# Mutating a nanobody against a CheW-like protein

The target is a CheW-like domain-containing protein from Crocosphaera.

Target sequence: MSTTETSSLSRLEELLPQLFETPQIQGEPYLRCQLTPEINGLVSMEFVRESLLVPGEQVTFLPNMSSFVMGLITSRDRVFFVIDLPHLLGLTSPCPLLQTYQMIVIRTSSLMSQTNNKELFLGLAVPRIQGVIRVISEERETPQKDLPESLLPFIQETLKEGDNTLPILNLINIVQKVAEN

Starting nanobody, numbered sequentially along the chain: QVQLQQSGGGLVQAGGSLRLSCAASGRTDIVFRVGWFRQAPGKEREFVGGINWLINKTTYADSVRGRFTISRDDAKATVYLQMNSLKPEDTAVYYCATAIGLGKDWSVSAFDIWGQGTQVTVSS

Backbone model:
Amino acid sequence: MSTTETSSLSRLEELLPQLFETPQIQGEPYLRCQLTPEINGLVSMEFVRESLLVPGEQVTFLPNMSSFVMGLITSRDRVFFVIDLPHLLGLTSPCPLLQTYQMIVIRTSSLMSQTNNKELFLGLAVPRIQGVIRVISEERETPQKDLPESLLPFIQETLKEGDNTLPILNLINIVQKVAEN
Amino acid sequence: QVQLQQSGGGLVQAGGSLRLSCAASGRTDIVFRVGWFRQAPGKEREFVGGINWLINKTTYADSVRGRFTISRDDAKATVYLQMNSLKPEDTAVYYCATAIGLGKDWSVSAFDIWGQGTQVTVSS
Repeated sequence: MSTTETSSLSRLEELLPQLFETPQIQGEPYLRCQLTPEINGLVSMEFVRESLLVPGEQVTFLPNMSSFVMGLITSRDRVFFVIDLPHLLGLTSPCPLLQTYQMIVIRTSSLMSQTNNKELFLGLAVPRIQGVIRVISEERETPQKDLPESLLPFIQETLKEGDNTLPILNLINIVQKVAEN
Repeated sequence: QVQLQQSGGGLVQAGGSLRLSCAASGRTDIVFRVGWFRQAPGKEREFVGGINWLINKTTYADSVRGRFTISRDDAKATVYLQMNSLKPEDTAVYYCATAIGLGKDWSVSAFDIWGQGTQVTVSS
């Protein structure tokens, strides 16, 4: 009995420094997502508000929009456009109607250097959200060997992941394409 | 669900200045662009200038470029049209408009929601 209590207290005492230490995390965080079966991409977490699984029925289709605009969604009293990201990037045909979409919600006001502004959002629909990775400066390369030409205008930088090239997406250029098309 | 309320307007002498306001209310989180249009007597409604809120970009018709400036106050959800160096040819009813939608199409048909209009008269 006292050994069990001592063990529990000792384990808590070992964990406390970890809970209160400043994280010693190297590199900036990026959300890794699938764009096609062959291509993955990175989205800066600085501009990610959240990620969502969204029922397809909640996306309201809008006529007379560019083919990469899937429609509108309401989430927690906010309304924003849902963008077929692989299609916008010129990598795929328009996404078929699905029961559920995976979506990266980005904040646009800080991304576009707007001040004192009401925060506006865009939803970037992707086949799969894969998780967060951290990228240090030394891993970043100038682009873009072995990536499709349509993707090049939307690449900020690249890094290697094994034998593959992993693009860091240029969210400013993506937002500009959404806004003007 | 979005309403546009205009204010400003009136009579001004040529060379003068005037500022129009367009206040949005309702679901303004989907108001990504606002256009200003004008309609002179006997003419079709024409584009004057507009702003895309998403990218903070302004666009102007050639006839007003350099004389008119569009700005905004996001806290008040209000867009302004500052009109300087006014000419008698600027006399018209001015409208602000918005739409649920995106793109570069500033034609009248691209806009669904219109303010009530305000008269601007420039005397010689």

All structures, and all judgments of whether a mutation strengthens, weakens or preserves binding, are computed rather than measured.

## CDR1 and the target strand

The first variant carries Arg27Ser, which is predicted to help binding. Binder Arg27 rests against target Val79, whereas serine makes no stable contact. Nearby, however, binder Asp29 gains packing against target Arg78 and salt bridges to both Arg78 and Lys118. Removing a positive charge may free the aspartate to pair with these basic residues. This variant becomes the incumbent, the design on which further mutations are made.

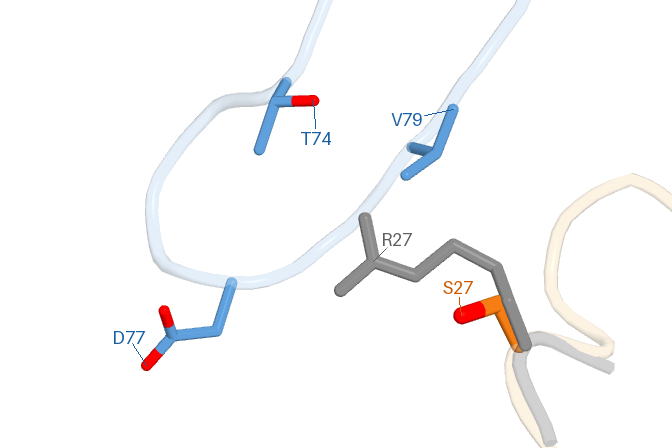
Arg27Ser near target Thr74, Asp77 and Val79, with the old side chain in gray, the new one in orange and target residues in blue. Throughout, dashed lines are the polar contacts of just the one model drawn; a bond that most other predictions lack is treated as absent in the text.

The binder bearing Asp29Leu and Phe32Ile is predicted to engage the target far less tightly than the incumbent. No reliable bound arrangement emerges. Leucine cannot form the salt bridges of Asp29, and isoleucine lacks the ring that Phe32 lays against target Phe81 and Leu120. Either change could be responsible.

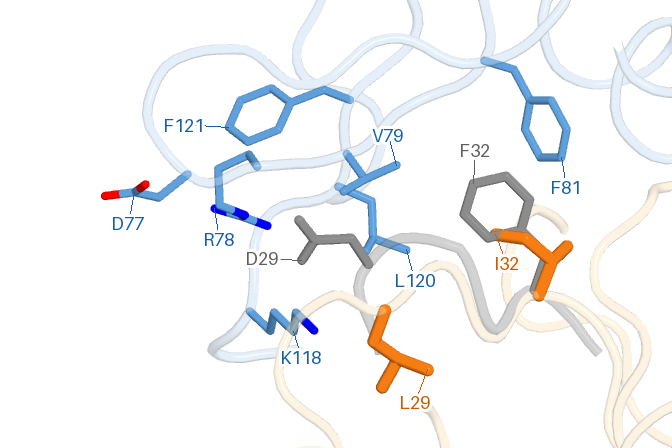
Asp29Leu and Phe32Ile overlaid on the earlier pose, near target Arg78, Val79, Phe81, Lys118 and Leu120.

## Packing and charge in CDR1 and CDR2

If Ile55Leu is applied, binding is expected to go down. In CDR2, Ile55 touches the target's helical residues Met112, Gln176, Ala179 and Glu180. Leucine keeps only Gln176 and Ala179, and the salt bridge from binder Lys57 to target Glu180 also disappears. The two side chains are the same size, so the position of the branch appears to matter.

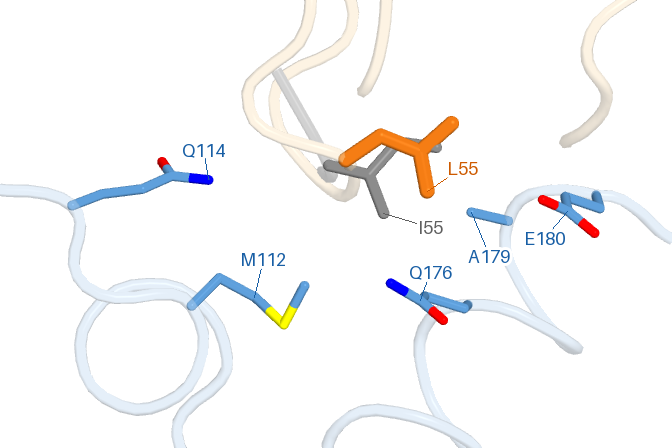
Ile55Leu among target Met112, Gln114, Gln176, Ala179 and Glu180.

With Ile30Leu, the binder likely ranks below the incumbent in predicted binding. Both side chains at this CDR1 position contact target Leu72, Val79 and Phe81, so the contacts do not explain the decline.

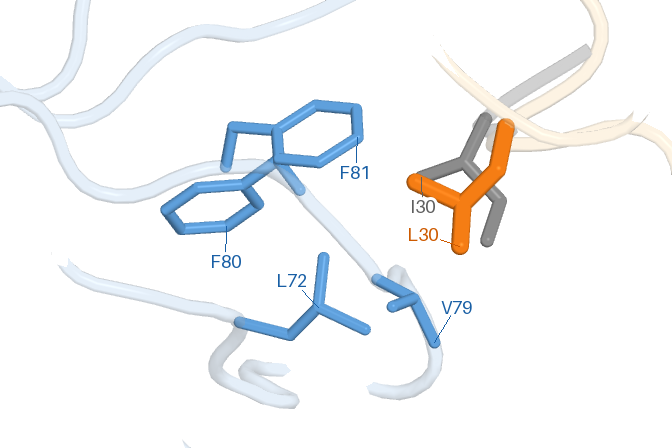
Ile30Leu beside target Leu72, Val79, Phe80 and Phe81.

If Leu54Arg and Ile55Val are introduced, the computed verdict is severe impairment. The variant cannot be placed on the target with confidence. In the incumbent, Leu54 sits against target Thr108, Val175 and Ala179, a largely nonpolar patch that probably accommodates a long, charged arginine poorly. Valine also shortens the neighboring packing residue, and the two effects cannot be separated.

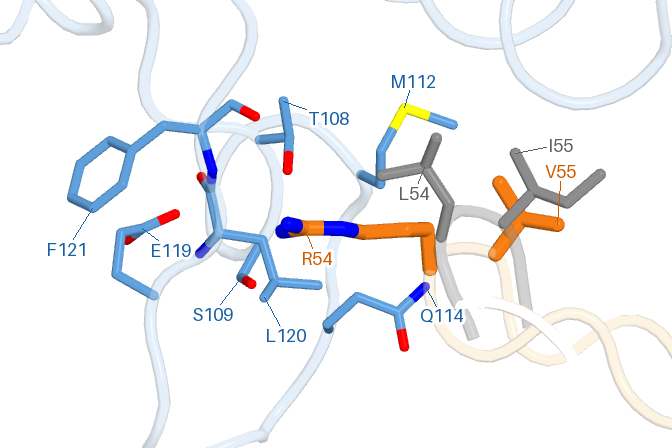
Leu54Arg and Ile55Val overlaid on the earlier pose, near target Thr108, Met112, Gln114 and Leu120.

Consider Asp29Glu with Lys57Thr, a pair predicted to hurt binding greatly. The binding mode becomes uncertain. Besides its salt bridges, binder Asp29 forms a hydrogen bond to the backbone of target Val79, and glutamate may be too long to preserve that geometry despite keeping the charge. Threonine, meanwhile, cannot replace the salt bridge from Lys57 to target Glu180. Neither mutation can be singled out.

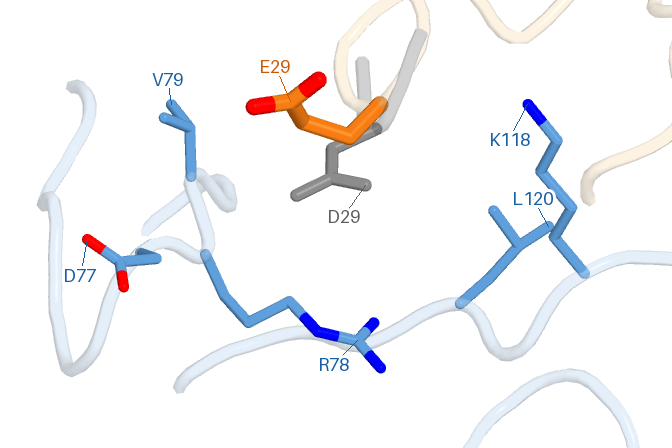
Asp29Glu near target Asp77, Arg78, Val79, Lys118 and Leu120.

The binder bearing Leu54Ser is expected to hold the target far less tightly than the incumbent. No dependable complex is obtained. Small, polar serine presumably cannot cover target Thr108, Val175 and Ala179 as leucine does. Because this mutation is made alone, it points to Leu54 as an important hydrophobic anchor.

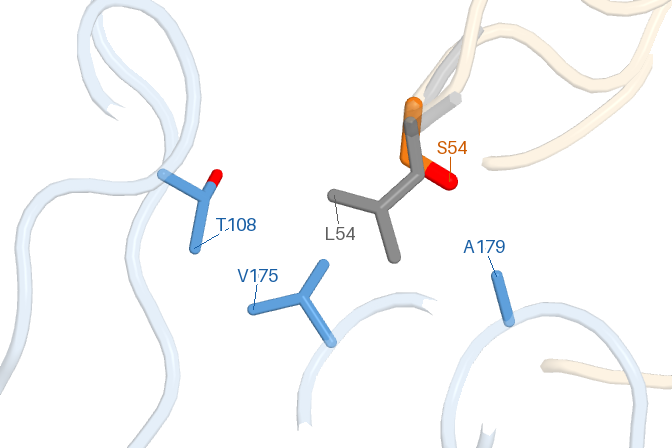
Leu54Ser overlaid on the earlier pose, with target Thr108, Val175 and Ala179.

## Around target Phe81 and Ala179

If Gly101Val is applied, predicted binding stays about flat. In CDR3, Gly101 only grazes target Met65 and Phe81. Valine makes fuller contact with Met65, but binder Ile30 loses its contact with Phe81. The gain and loss may offset each other, and the incumbent is retained.

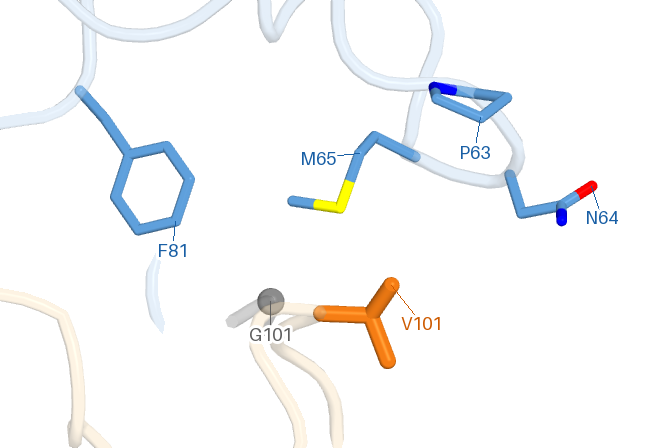
Gly101Val near target Pro63, Asn64, Met65 and Phe81.

With Phe32Ile and Trp53Leu, the binder ranks far above the incumbent in predicted binding. Ile32 only brushes target Phe81 and Leu120, against which phenylalanine packs, and binder position 53 trades a marginal contact with target Gln114 for one with Leu120. Elsewhere, binder Leu102 gains target Ala179, while binder Ile30 loses target Phe81.

These contacts do not readily explain so large a gain, although removing two bulky rings may let the loops settle more comfortably. Neither mutation can take sole credit, and both pass into the new incumbent. The tolerance of Ile32 here suggests that Asp29Leu is the main liability in the earlier pairing.

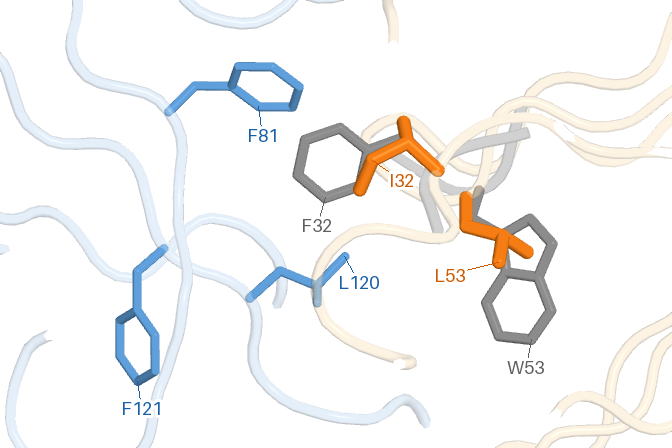
Phe32Ile and Trp53Leu near target Phe81, Leu120 and Phe121.

If Gly103Phe is introduced, the predicted result is a large impairment. Binder Gly103 forms a backbone-to-backbone hydrogen bond with target Ala179, which phenylalanine exchanges for packing against Glu180. Binder Ile32 gains target Phe81, but binder Leu102 loses target Met65 and Ala179, and binder Lys104 loses target Glu180. Having no side chain probably lets glycine bring CDR3 close to the end of the target helix.

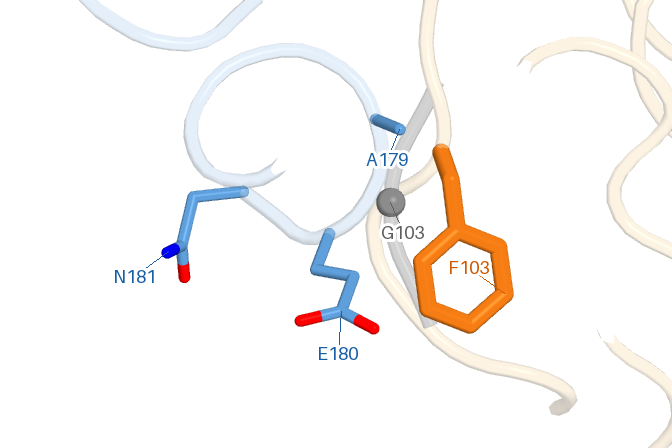
Gly103Phe beside target Ala179, Glu180 and Asn181.

## CDR1 beside target Val79

The next variant carries Asp29Thr, which is predicted to hurt binding severely. It yields no trustworthy placement on the target. Threonine is polar but neutral, so it cannot reproduce the salt bridges to target Arg78 and Lys118, and it may also miss the Val79 backbone. This single mutation supports a central role for the aspartate.

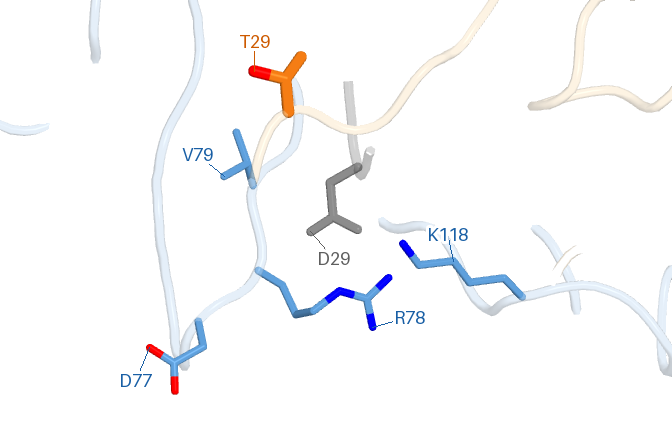
Asp29Thr overlaid on the earlier pose, with target Asp77, Arg78, Val79 and Lys118.

The binder bearing Ile30Val is modelled as engaging the target about as tightly as the incumbent. Ile30 now touches target Leu72 and Val79, and the shorter valine keeps only Val79. Valine shares isoleucine's branch next to the backbone, which the less favorable leucine lacks, so shape may matter more than reach here. The incumbent keeps Ile30.

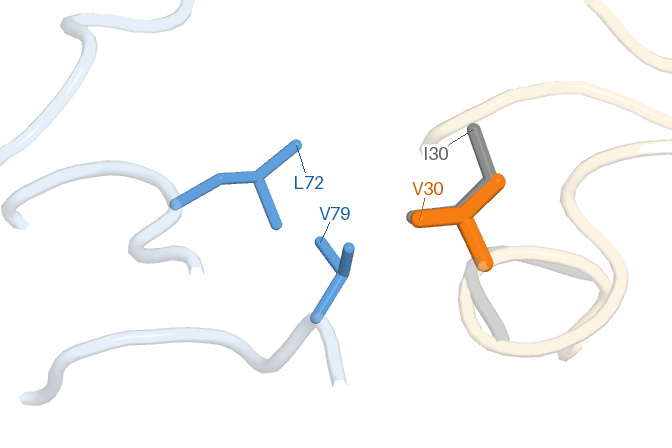
Ile30Val beside target Leu72 and Val79.

## CDR3 and the neighboring loops

If Leu102Phe is applied, binding is predicted to go up. Binder Leu102 contacts target Met65, Phe81, Val178 and Ala179. Phenylalanine exchanges Met65 for Val69 and keeps the others, while binder Ile30 and Ile32 both gain packing against target Phe81. The flat ring appears to fill this hydrophobic pocket better and consolidate the cluster shared with CDR1. This variant becomes the incumbent.

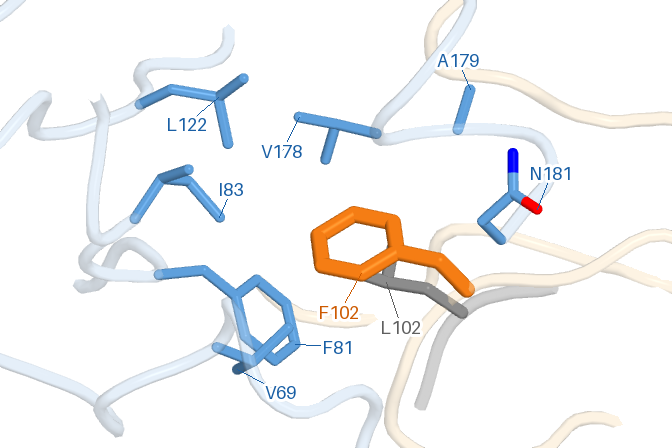
Leu102Phe among target Val69, Phe81, Ile83, Leu122, Val178 and Ala179.

With Asp29Trp and Asn52Met, the binder is expected to rank far below the incumbent. Tryptophan forfeits the aspartate's salt bridges and hydrogen bond and finds no lasting contact. In CDR2, methionine replaces the hydrogen bond from Asn52 to the target Ala179 backbone with packing against Glu180. The binder shifts on the target, its Ile55 loses target Glu180, and its framework residue Asp74 loses a hydrogen bond to the target Lys118 backbone. The lost polar contacts plausibly help set the orientation, though each mutation's share is unknown.

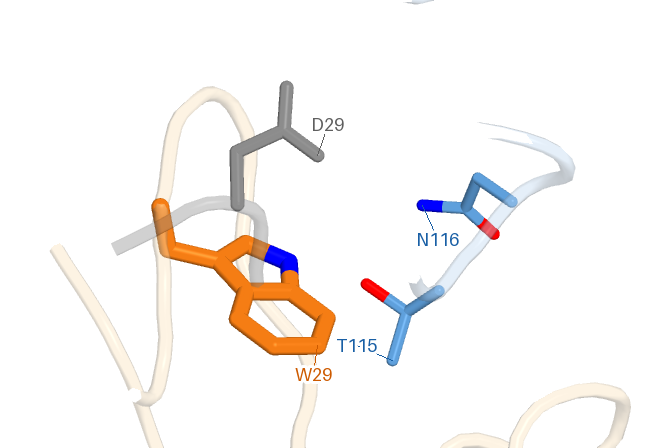
Asp29Trp near target Thr115 and Asn116, with the old binder overlaid on the new pose.

If Phe102Asn and Gly103Ser are introduced, the computed verdict is a steep loss of binding. No convincing bound structure results. Asparagine offers a small, polar group to the pocket formed by target Val69, Phe81, Val178 and Ala179, while serine may disturb the backbone hydrogen bond to Ala179. Either or both could account for the loss.

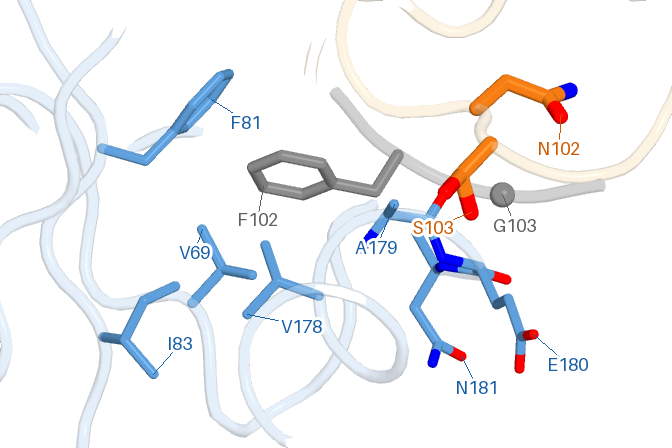
Phe102Asn and Gly103Ser near target Val69, Phe81, Val178, Ala179 and Glu180.

Consider Phe102Trp, which is predicted to hurt binding greatly. Tryptophan keeps the partners of phenylalanine and adds target Met65 and a hydrogen bond to the Val178 backbone. Elsewhere, however, binder Leu54 loses target Leu120, binder Ile55 loses target Glu180, and binder Asp74 loses its hydrogen bond to target Lys118. The larger ring may lever CDR2 and the framework out of position, so that richer local contacts come at the expense of the wider interface.

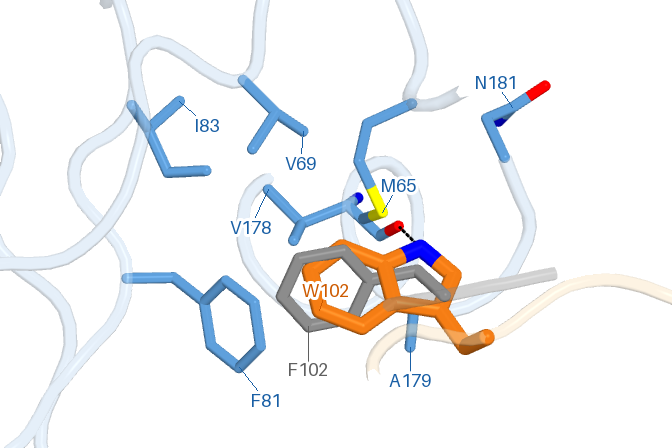
Phe102Trp among target Met65, Val69, Phe81, Val178 and Ala179.

## The whole interface

The best design carries Arg27Ser, Phe32Ile, Trp53Leu and Leu102Phe. It is predicted to bind far better than the starting nanobody, and its interface is modelled with confidence.

Final sequence: QVQLQQSGGGLVQAGGSLRLSCAASGSTDIVIRVGWFRQAPGKEREFVGGINLLINKTTYADSVRGRFTISRDDAKATVYLQMNSLKPEDTAVYYCATAIGFGKDWSVSAFDIWGQGTQVTVSS

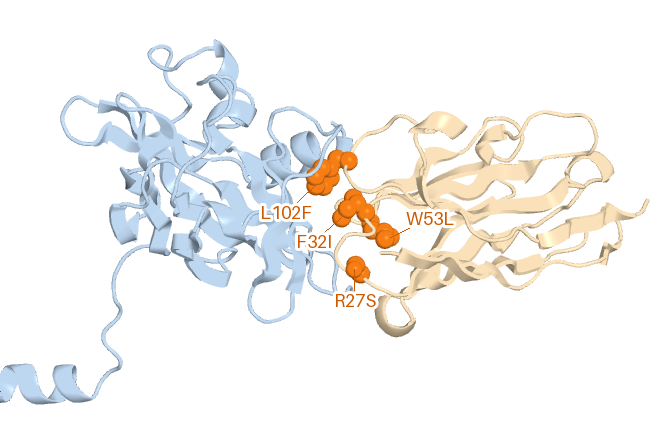
The final complex, with the target in pale blue, the binder in pale orange and the side chains that differ from the start as orange spheres.

The predictions favor a binder that combines closely fitted hydrophobic side chains with a few precise polar contacts. In CDR1, they favor aspartate at 29, facing target Arg78, Lys118 and the Val79 backbone, with serine rather than arginine at 27 and isoleucine or valine at 30. In CDR2, they favor leucine at 54 and isoleucine at 55 against the target helices. In CDR3, they favor phenylalanine at 102 in the pocket beside target Phe81, followed by glycine at 103 for the backbone bond to target Ala179.

Binder Ile32 and Leu53 are favored as a pair over the original aromatics. Binder Asn52 and Lys57 appear worth keeping for their polar contacts, although neither is tested alone. The predictions argue against removing the charge at binder position 29, placing polar or charged groups at 54 or 102, substituting leucine at 30 or 55, adding bulk at 103, and enlarging 102 to tryptophan.